# Designing an antibody Fv against FliT

The target is the flagellar protein FliT from Burkholderiaceae.

Target sequence: MTWTDDQLADYETALETIGNVIAIASRDITEEREKSRPDVRRIDELLELQKRLSGERRSLRIDDDAAVQKAIAAYGQIVRSSELAR

Starting Fv, numbered sequentially along each chain: VH: QVELVQSGAEVKKPGESLKISCKGSGYDFEVYIIGWVRQAPGKGLEWMGIIFPALLEARYSPSFQGQVTISADKSISTAYLQWSSLKASDTAMYYCARAELKGANIVFDYWGQGTLVTVSS VL: DIALTQPASVSGSPGQSITISCTGTSSNIGGGYGVSWYQQHPGKAPKLMIYEVSKRPSGVSNRFSGSKSGNTASLTISGLQAEDEADYYCSSVDLSLGATVFGGGTKLTVL

The two are predicted to dock like this:
């Protein structure tokens, strides 16, 4: 089975984008834990998000174009909005 | 078809709590921003804040920070706007809207029908 | 307290063209971040008419066009029709606030 250069580039971008959302969640968990009254439910939900995204990144297939494009578009929006707010 | 359906009109007294809802359908709820916009009677649109459902991360206009809580339940594709203690000045129409970032700008492409909240003694 | 400035009202006759202005600052309109325009008929939710300064969503008439120069964005409606009578709001991000801001709204009357 032969992959195009574009498929490989998109796949690598999707993996990086998922990784960036996981990193944002890690930073948010750290910031929440440093508060005088941390929101434990938010922390638990961010940890569950990281677990789901880690699984998604591990299982993402280069030939699943719909999943690759969804990861780039959807999670890219989250990364960009986090950068904008900072 | 993309649709945002809001909970029904509310008549409340000052000091009461309230949570109104906005249910999205016809799209992947987790990947789109939901925003809340207030419109006082006879007045213009005011941006209250947004939520990123994937991260459950809300961001607020400075004017509304600490005044309301924006939240979501991804399992039922629903966003919420919530007050712990209503004031008469909270009387307004409240819209939810789906949004995307287009460049640096938040663009609201689909709007709910609105929820009228009336707060009076 | 940052708001985008719009005229309170404008009017025109059927078939004419009108322009609604939206003036901000370099932290919003002038910053190149994009501009959106929303139409609101009485009792109805707003509807997106223009995004990214000049782009129209699918289903929006090409009678609606947008532009920007410096700190001022403009919505132009050509071939005015009775159903164009509505309130119009511009919107942009303001990076100094880290927030979205709306203009005060313009009531368009078709005479």
């Amino acid at each position: 089975m032969t992959w195009t250069d574009d498929q490989l580039a998109d796949y690598e971008t999707a993996l990086e984008t998922i990784g960036n959302v996981i990193a944002i969640a890690s930073r948010d968990i750290t910031e929440e834990r440093e508060k005088s009254r941390p929101d434990v439910r938010r922390i638990d939900e961010l940890l569950e998000l990281q677990k789901r995204l880690s699984g998604e990144r591990r299982s993402l297939r280069i030939d699943d174009d719909a999943a690759v494009q969804k990861a780039i578009a959807a999670y890219g929006q989250i990364v960009r909005s986090s950068e904008l707010a900072r | 078809q993309v649709e945002l359906v809001q909970s029904g009109a509310e008549v409340k007294k000052p000091g009461e709590s309230l949570k109104i809802s906005c249910k999205g359908s016809g799209y992947d709820f987790e990947v789109y921003i939901i925003g809340w916009v207030r419109q006082a009677p006879g007045k213009g649109l005011e941006w209250m804040g947004i939520i990123f459902p994937a991260l459950l991360e809300a961001r607020y206009s400075p004017s509304f920070q600490g005044q309301v809580t924006i939240s979501a339940d991804k399992s039922i594709s629903t966003a919420y706007l919530q007050w712990s203690s209503l004031k008469a000045s909270d009387t307004a129409m409240y819209y939810c809207a789906r949004a995307e970032l287009k460049g640096a700008n938040i663009v609201f492409d689909y709007w709910g029908q609105g929820t009228l909240v009336t707060v009076s003694s | 307290d940052i708001a985008l400035t719009q005229p309170a009202s404008v009017s025109g006759s059927p078939g004419q063209s009108i322009t609604i202005s939206c003036t901000g600052t370099s932290s919003n309109i002038g910053g190149g971040y994009g501009v959106s325009w929303y139409q609101q008929h009485p009792g109805k939710a707003p509807k997106l008419m223009i995004y990214e300064v000049s782009k129209r969503p699918s289903g929006v008439s090409n009678r609606f066009s947008g532009s920007k120069s410096g700190n001022t964005a403009s919505l132009t409606i050509s071939g005015l029709q009775a159903e164009d009578e509505a309130d119009y709001y511009c919107s942009s991000v303001d990076l100094s606030l880290g927030a979205t801001v709306f203009g005060g709204g313009t009531k368009l009357t078709v005479l």

All structures and binding effects here are computed estimates that await experimental testing.

## Trial 1: Heavy-chain E100S

The starting design is our first baseline. E100S shortens heavy-chain Glu100, a CDR-H3 residue resting against target Gln77. Predicted binding under this change is severely impaired. The variant has no reliable modelled pose, so we can only infer that serine is too short to replace glutamate.

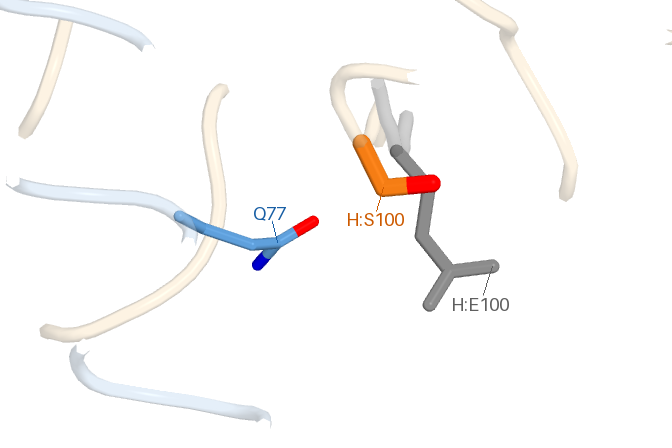
Heavy-chain E100S beside target Gln77, with the old side chain gray, the new one orange and the target blue. Only one of the repeated predictions is pictured each time, with dashes for its possible hydrogen bonds; the text counts only contacts that most of the models share.

## Trial 2: Heavy-chain V31A

V31A trims heavy-chain Val31 in CDR-H1, which contacts target Ala74 and hydrogen-bonds through its backbone to target Gln77. Computed binding suffers badly. No dependable pose emerges, but since alanine keeps the backbone groups, lost hydrophobic packing is a plausible cause.

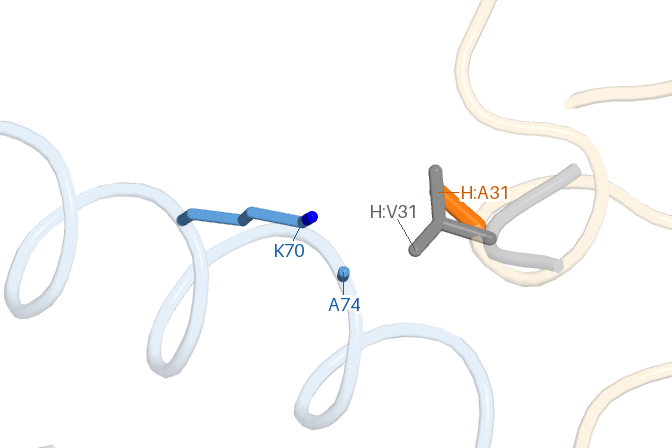
Heavy-chain V31A laid onto the baseline pose, with target Lys70 and Ala74.

## Trial 3: Heavy-chain E100D

E100D keeps the charge of heavy-chain Glu100, next to target Gln77, but removes one methylene. Basically, this pushes predicted binding far downward. The pose is again uncertain. Together with serine, aspartate suggests that reach matters here and that negative charge alone is insufficient.

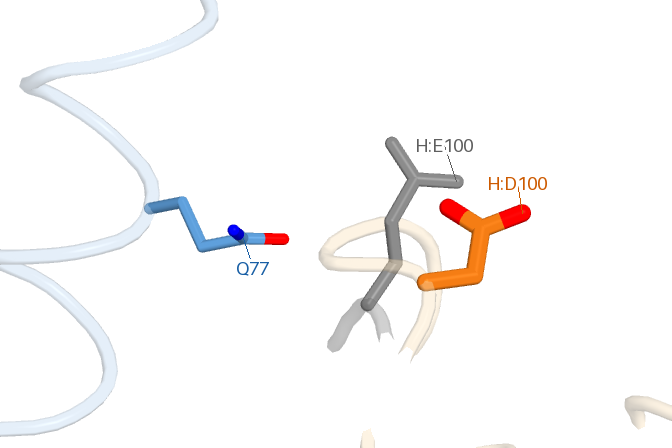
Heavy-chain E100D laid onto the baseline pose, with target Gln77.

## Trial 4: Heavy-chain D28Q

D28Q puts a longer, neutral amide in place of heavy-chain Asp28, which grazes target Lys70 from CDR-H1. Expected affinity turns out lower, so the starting design remains the baseline. The variant cannot be placed with confidence, though it may miss the acid's attraction to that lysine.

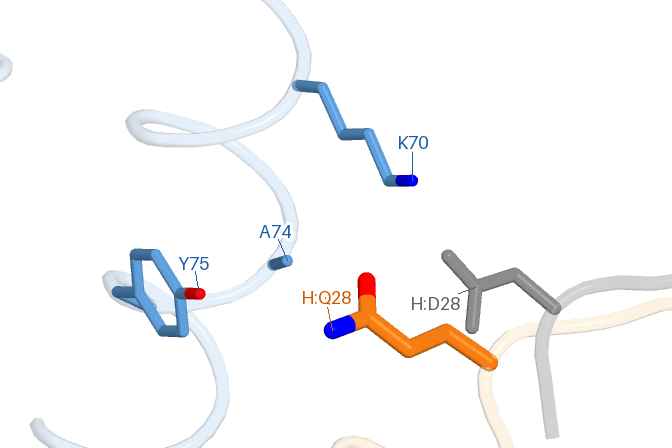
Heavy-chain D28Q with target Lys70, Ala74 and Tyr75.

## Trial 5: Heavy-chain E57Y

E57Y replaces heavy-chain Glu57 in CDR-H2, whose negative charge sits close to another on target Asp28. The change appears to improve modelled binding greatly, and it joins the baseline.

Tyr57 hydrogen-bonds to target Asp28 and packs against that residue, Leu46 and Ile78. It probably helps by exchanging repulsion for a polar partner while covering nonpolar surface.

The pose also shifts. Heavy-chain Glu30 moves its salt bridge from target Arg52 to Lys70, and heavy-chain Phe52 moves from target Ser81 to Gln77. Heavy-chain Ala54 meets target Tyr75, while heavy-chain Val31 leaves target Ala74.

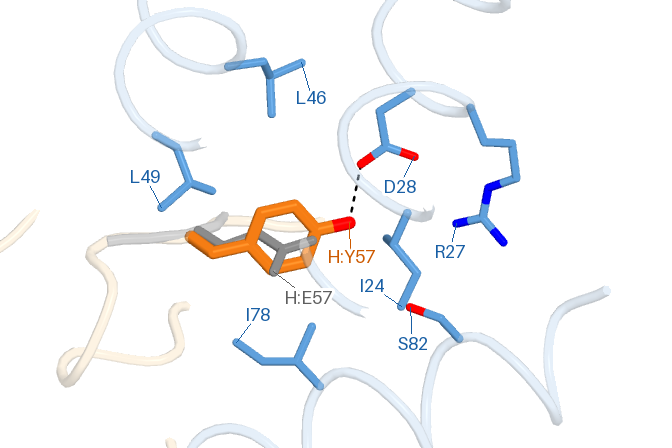
Heavy-chain E57Y with target Asp28, Leu46 and Ile78, the old binder laid onto the new pose.

## Trial 6: Heavy-chain L55Y

L55Y enlarges heavy-chain Leu55, a CDR-H2 residue nestled among target Leu49, Leu53, Tyr75 and Ile78. Predicted binding under L55Y is strongly impaired.

Tyr55 keeps target Leu49 and Ile78 but trades the others for Val21 and Ala25, hydrogen-bonding to the latter's backbone. Heavy-chain Arg59 also loses its hydrogen bonding to target Ser81. The ring seems a poor fit for the space leucine fills.

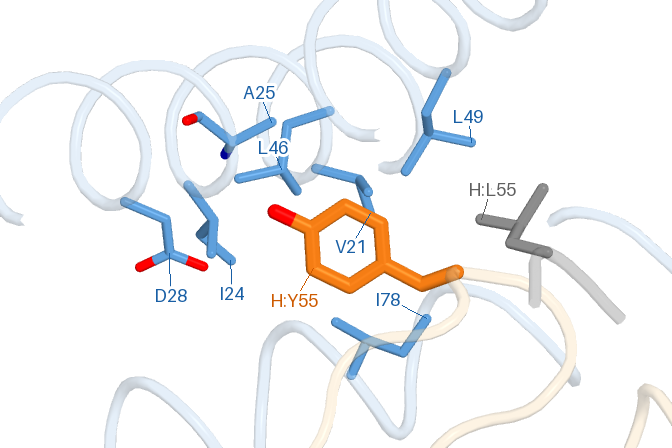
Heavy-chain L55Y with target Val21, Ala25, Leu49 and Ile78.

## Trial 7: Heavy-chain A54V

A54V adds bulk to heavy-chain Ala54, which touches target Tyr75 from CDR-H2. Computed binding is essentially unaffected, and alanine stays. Valine keeps that contact and also reaches target Lys70 and Ala74, suggesting there is spare room but little reward for filling it.

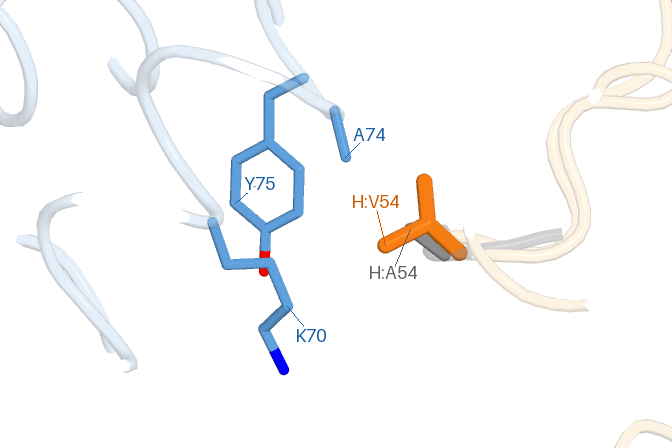
Heavy-chain A54V with target Lys70, Ala74 and Tyr75.

## Trial 8: Heavy-chain Y57F

Y57F removes the hydroxyl from heavy-chain Tyr57, which hydrogen-bonds to target Asp28 and lies against it, Leu46 and Ile78. This pushes predicted binding sharply downward.

Phe57 retains only target Ile78, and the backbone of heavy-chain Ala58 loses its hydrogen bond to target Arg42. The hydroxyl probably holds the ring where it packs well.

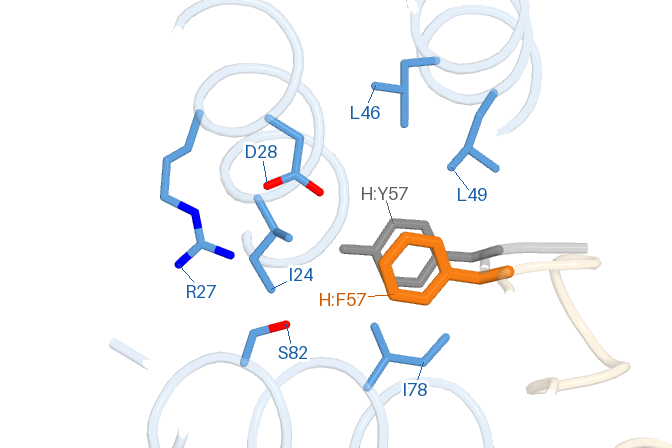
Heavy-chain Y57F with target Asp28, Leu46 and Ile78.

## Trial 9: Heavy-chain A104G

A104G deletes the methyl of heavy-chain Ala104, which meets target Leu84 from CDR-H3. Expected affinity turns out about the same, so the baseline stands. Glycine only brushes Leu84, and heavy-chain Arg59 loses a hydrogen bond to target Ser81. Neither contact seems decisive.

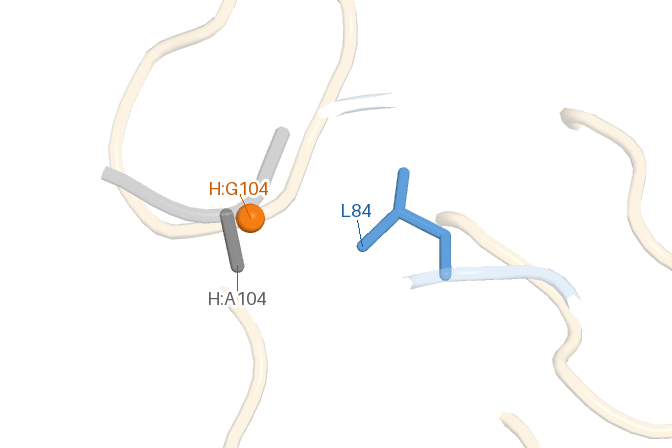
Heavy-chain A104G with target Leu84.

## Trial 10: Heavy-chain A104V

A104V instead enlarges heavy-chain Ala104 beside target Leu84. It appears to have little effect on modelled binding and is not kept. Valine contacts the same leucine, so this position seems indifferent to modest differences in size.

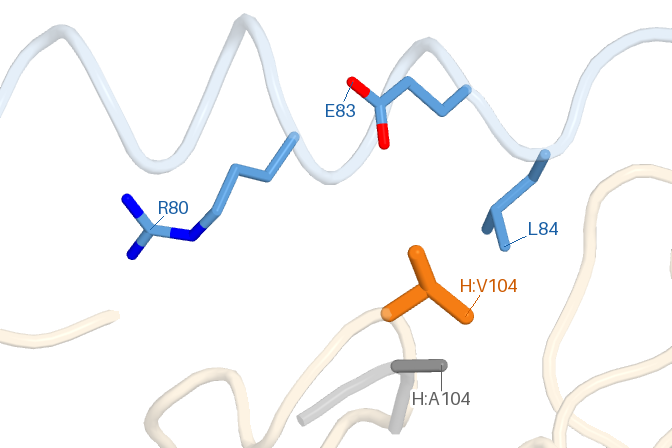
Heavy-chain A104V with target Arg80, Glu83 and Leu84.

## Trial 11: Heavy-chain Y57A

Y57A takes the whole ring of heavy-chain Tyr57 away from target Asp28, Leu46 and Ile78. Predicted binding under Y57A is impaired.

Alanine merely skims target Arg42, and the pose shifts, returning heavy-chain Glu30 to target Arg52 and heavy-chain Val31 to target Ala74. This suggests tyrosine anchors the newer pose. The contacts do not explain why alanine costs less than phenylalanine.

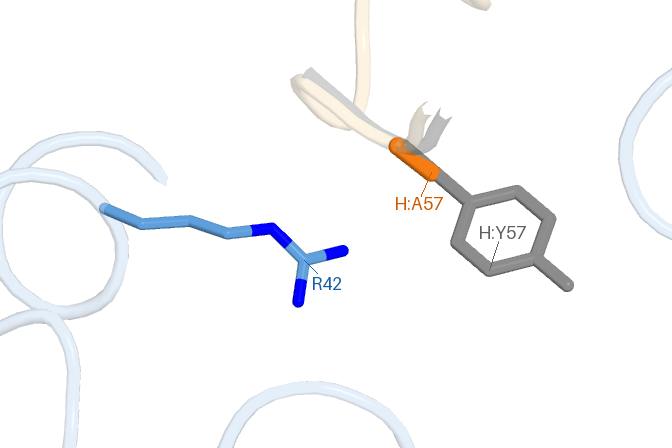
Heavy-chain Y57A with target Arg42, the old binder laid onto the new pose.

## Trial 12: Heavy-chain Y57H

Y57H puts a smaller polar ring where heavy-chain Tyr57 meets target Asp28, Leu46 and Ile78. Computed binding suffers heavily.

In a shifted pose, His57 lies against target Ala85 and hydrogen-bonds to its backbone, while heavy-chain Phe52 leaves target Gln77 and Ile78. Histidine may be too short to reproduce tyrosine's bond and packing.

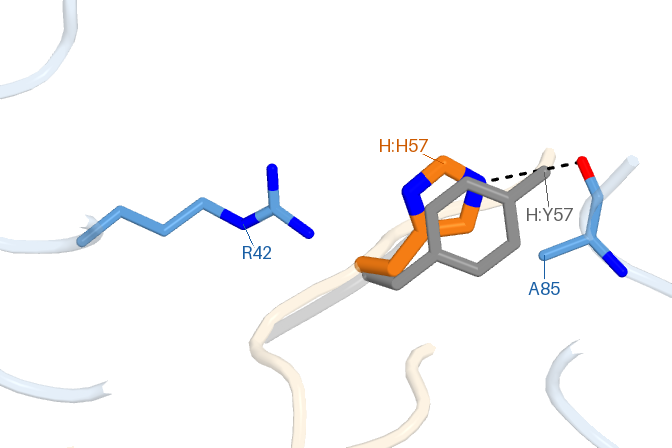
Heavy-chain Y57H with target Arg42 and Ala85, the old binder laid onto the new pose.

## Trial 13: Heavy-chain L101I

L101I moves the branch point of heavy-chain Leu101 in CDR-H3, which contacts target Arg80 and makes a backbone hydrogen bond to target Gln77. Basically, this pushes predicted binding upward, and the change enters the baseline.

Ile101 keeps those interactions and adds target Ser81 and Leu84. Heavy-chain Phe52 regains target Ser81, and light-chain Tyr33 hydrogen-bonds to the backbone of target Leu84, although heavy-chain Ala104 loses that leucine. Since the isomers are equal in size, isoleucine's shape probably suits this helix face better.

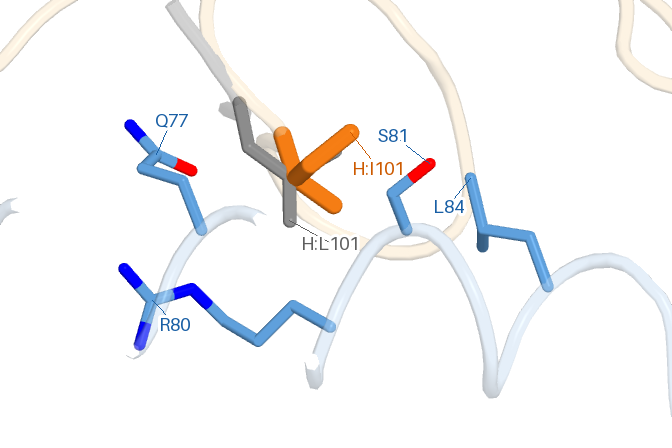
Heavy-chain L101I with target Gln77, Arg80, Ser81 and Leu84.

## Trial 14: Heavy-chain A58T and light-chain V93F

A58T alters heavy-chain Ala58 in CDR-H2, now only just touching target Arg42, while V93F enlarges light-chain Val93 in CDR-L3, against target Leu84. Expected affinity following the pair turns out higher, and both carry forward.

Thr58 hydrogen-bonds to target Arg42 through backbone and side chain, and Phe93 covers target Leu84 and Ala85. The polar bonding, the wider nonpolar contact or both could be responsible, as neither change is tested alone.

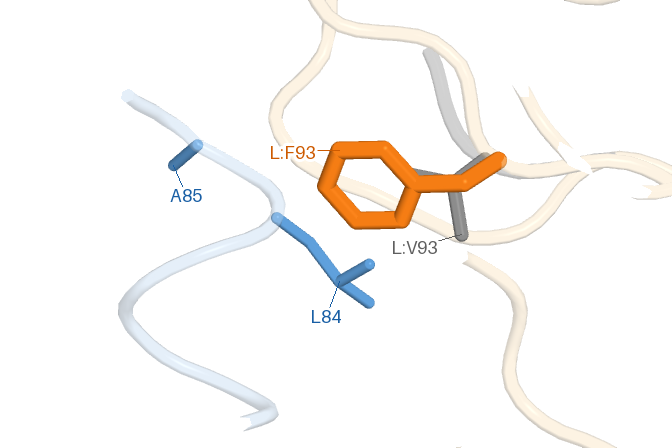
Light-chain V93F with target Leu84 and Ala85.

## Trial 15: Heavy-chain Y57D

Y57D substitutes a short acid for heavy-chain Tyr57, still engaged with target Asp28, Leu46 and Ile78. It appears to impair modelled binding severely.

Asp57 makes only glancing contact with target Arg42 and Ala85, and the pose shifts, sending heavy-chain Glu30 back to target Arg52. Aspartate lacks tyrosine's reach and may also be repelled by target Asp28.

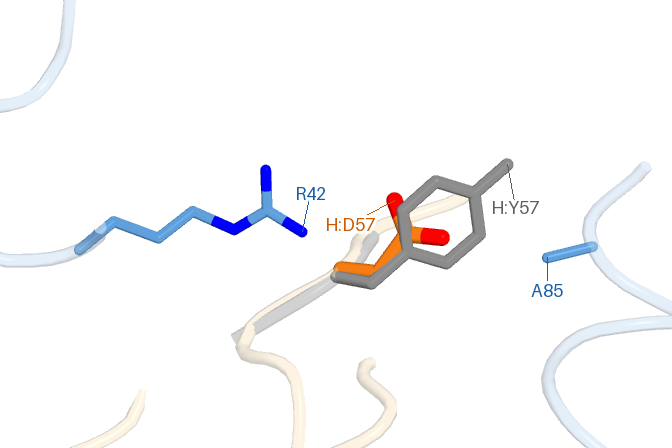
Heavy-chain Y57D with target Arg42 and Ala85, the old binder laid onto the new pose.

## Trial 16: Heavy-chain L55Y

L55Y returns on the updated baseline, where heavy-chain Leu55 still sits among target Leu49, Leu53, Tyr75 and Ile78. Predicted binding is greatly impaired, so leucine stays.

This time Tyr55 contacts target Leu53 and Glu56, and its backbone hydrogen-bonds to target Arg52. Heavy-chain Ala54 loses target Tyr75, and heavy-chain Tyr57 trades packing against target Asp28 for Leu49. In both placements tyrosine abandons part of leucine's patch, which points to a mismatch in shape.

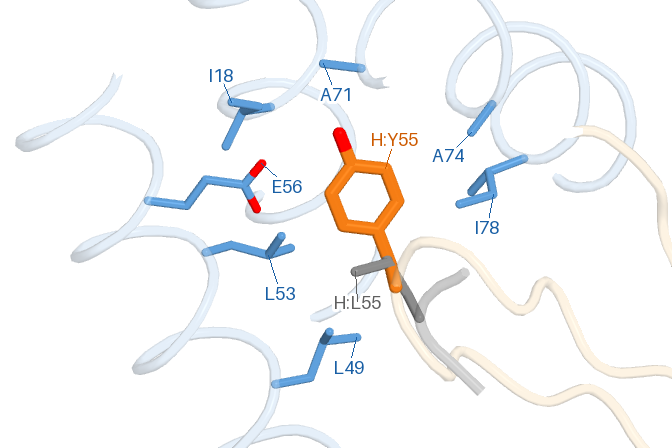
Heavy-chain L55Y with target Leu49, Leu53, Glu56 and Ile78.

## What FliT wants from a binder

The best design combines heavy-chain E57Y, A58T and L101I with light-chain V93F, and is predicted to bind far better than the start.

Final Fv: VH: QVELVQSGAEVKKPGESLKISCKGSGYDFEVYIIGWVRQAPGKGLEWMGIIFPALLYTRYSPSFQGQVTISADKSISTAYLQWSSLKASDTAMYYCARAEIKGANIVFDYWGQGTLVTVSS VL: DIALTQPASVSGSPGQSITISCTGTSSNIGGGYGVSWYQQHPGKAPKLMIYEVSKRPSGVSNRFSGSKSGNTASLTISGLQAEDEADYYCSSFDLSLGATVFGGGTKLTVL

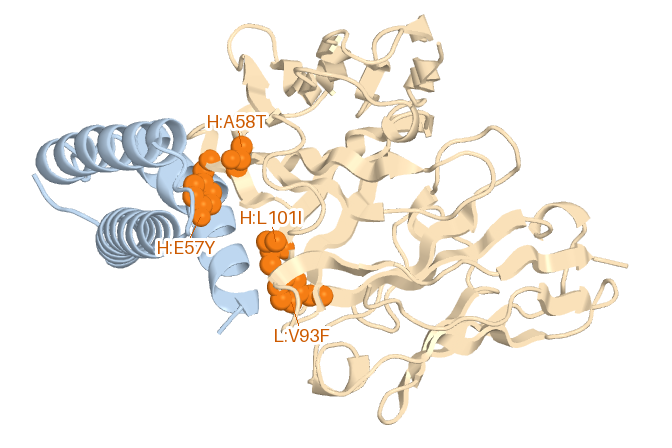
The final complex, with the target pale blue, the binder pale orange and the changed side chains as orange spheres.

The predictions favor an interface built around CDR-H2. Heavy-chain position 57 wants tyrosine, with a hydroxyl for target Asp28 and a ring for target Leu46 and Ile78. Heavy-chain position 55 prefers leucine against the hydrophobic patch of target Leu49, Leu53, Tyr75 and Ile78.

Along the target helix from Gln77 to Ala85, they favor isoleucine at heavy-chain position 101. Light-chain Phe93 at the end of that stretch and heavy-chain Thr58 beside target Arg42 are favored as a pair. Heavy-chain positions 54 and 104 tolerate the small substitutions tried, without predicted gain.

The predictions argue against acids or smaller substitutes at heavy-chain position 57, and against tyrosine at 55. Judging from the starting design, where the variants' poses are uncertain, they also favor leaving heavy-chain Asp28 charged and heavy-chain Val31 and Glu100 unshortened.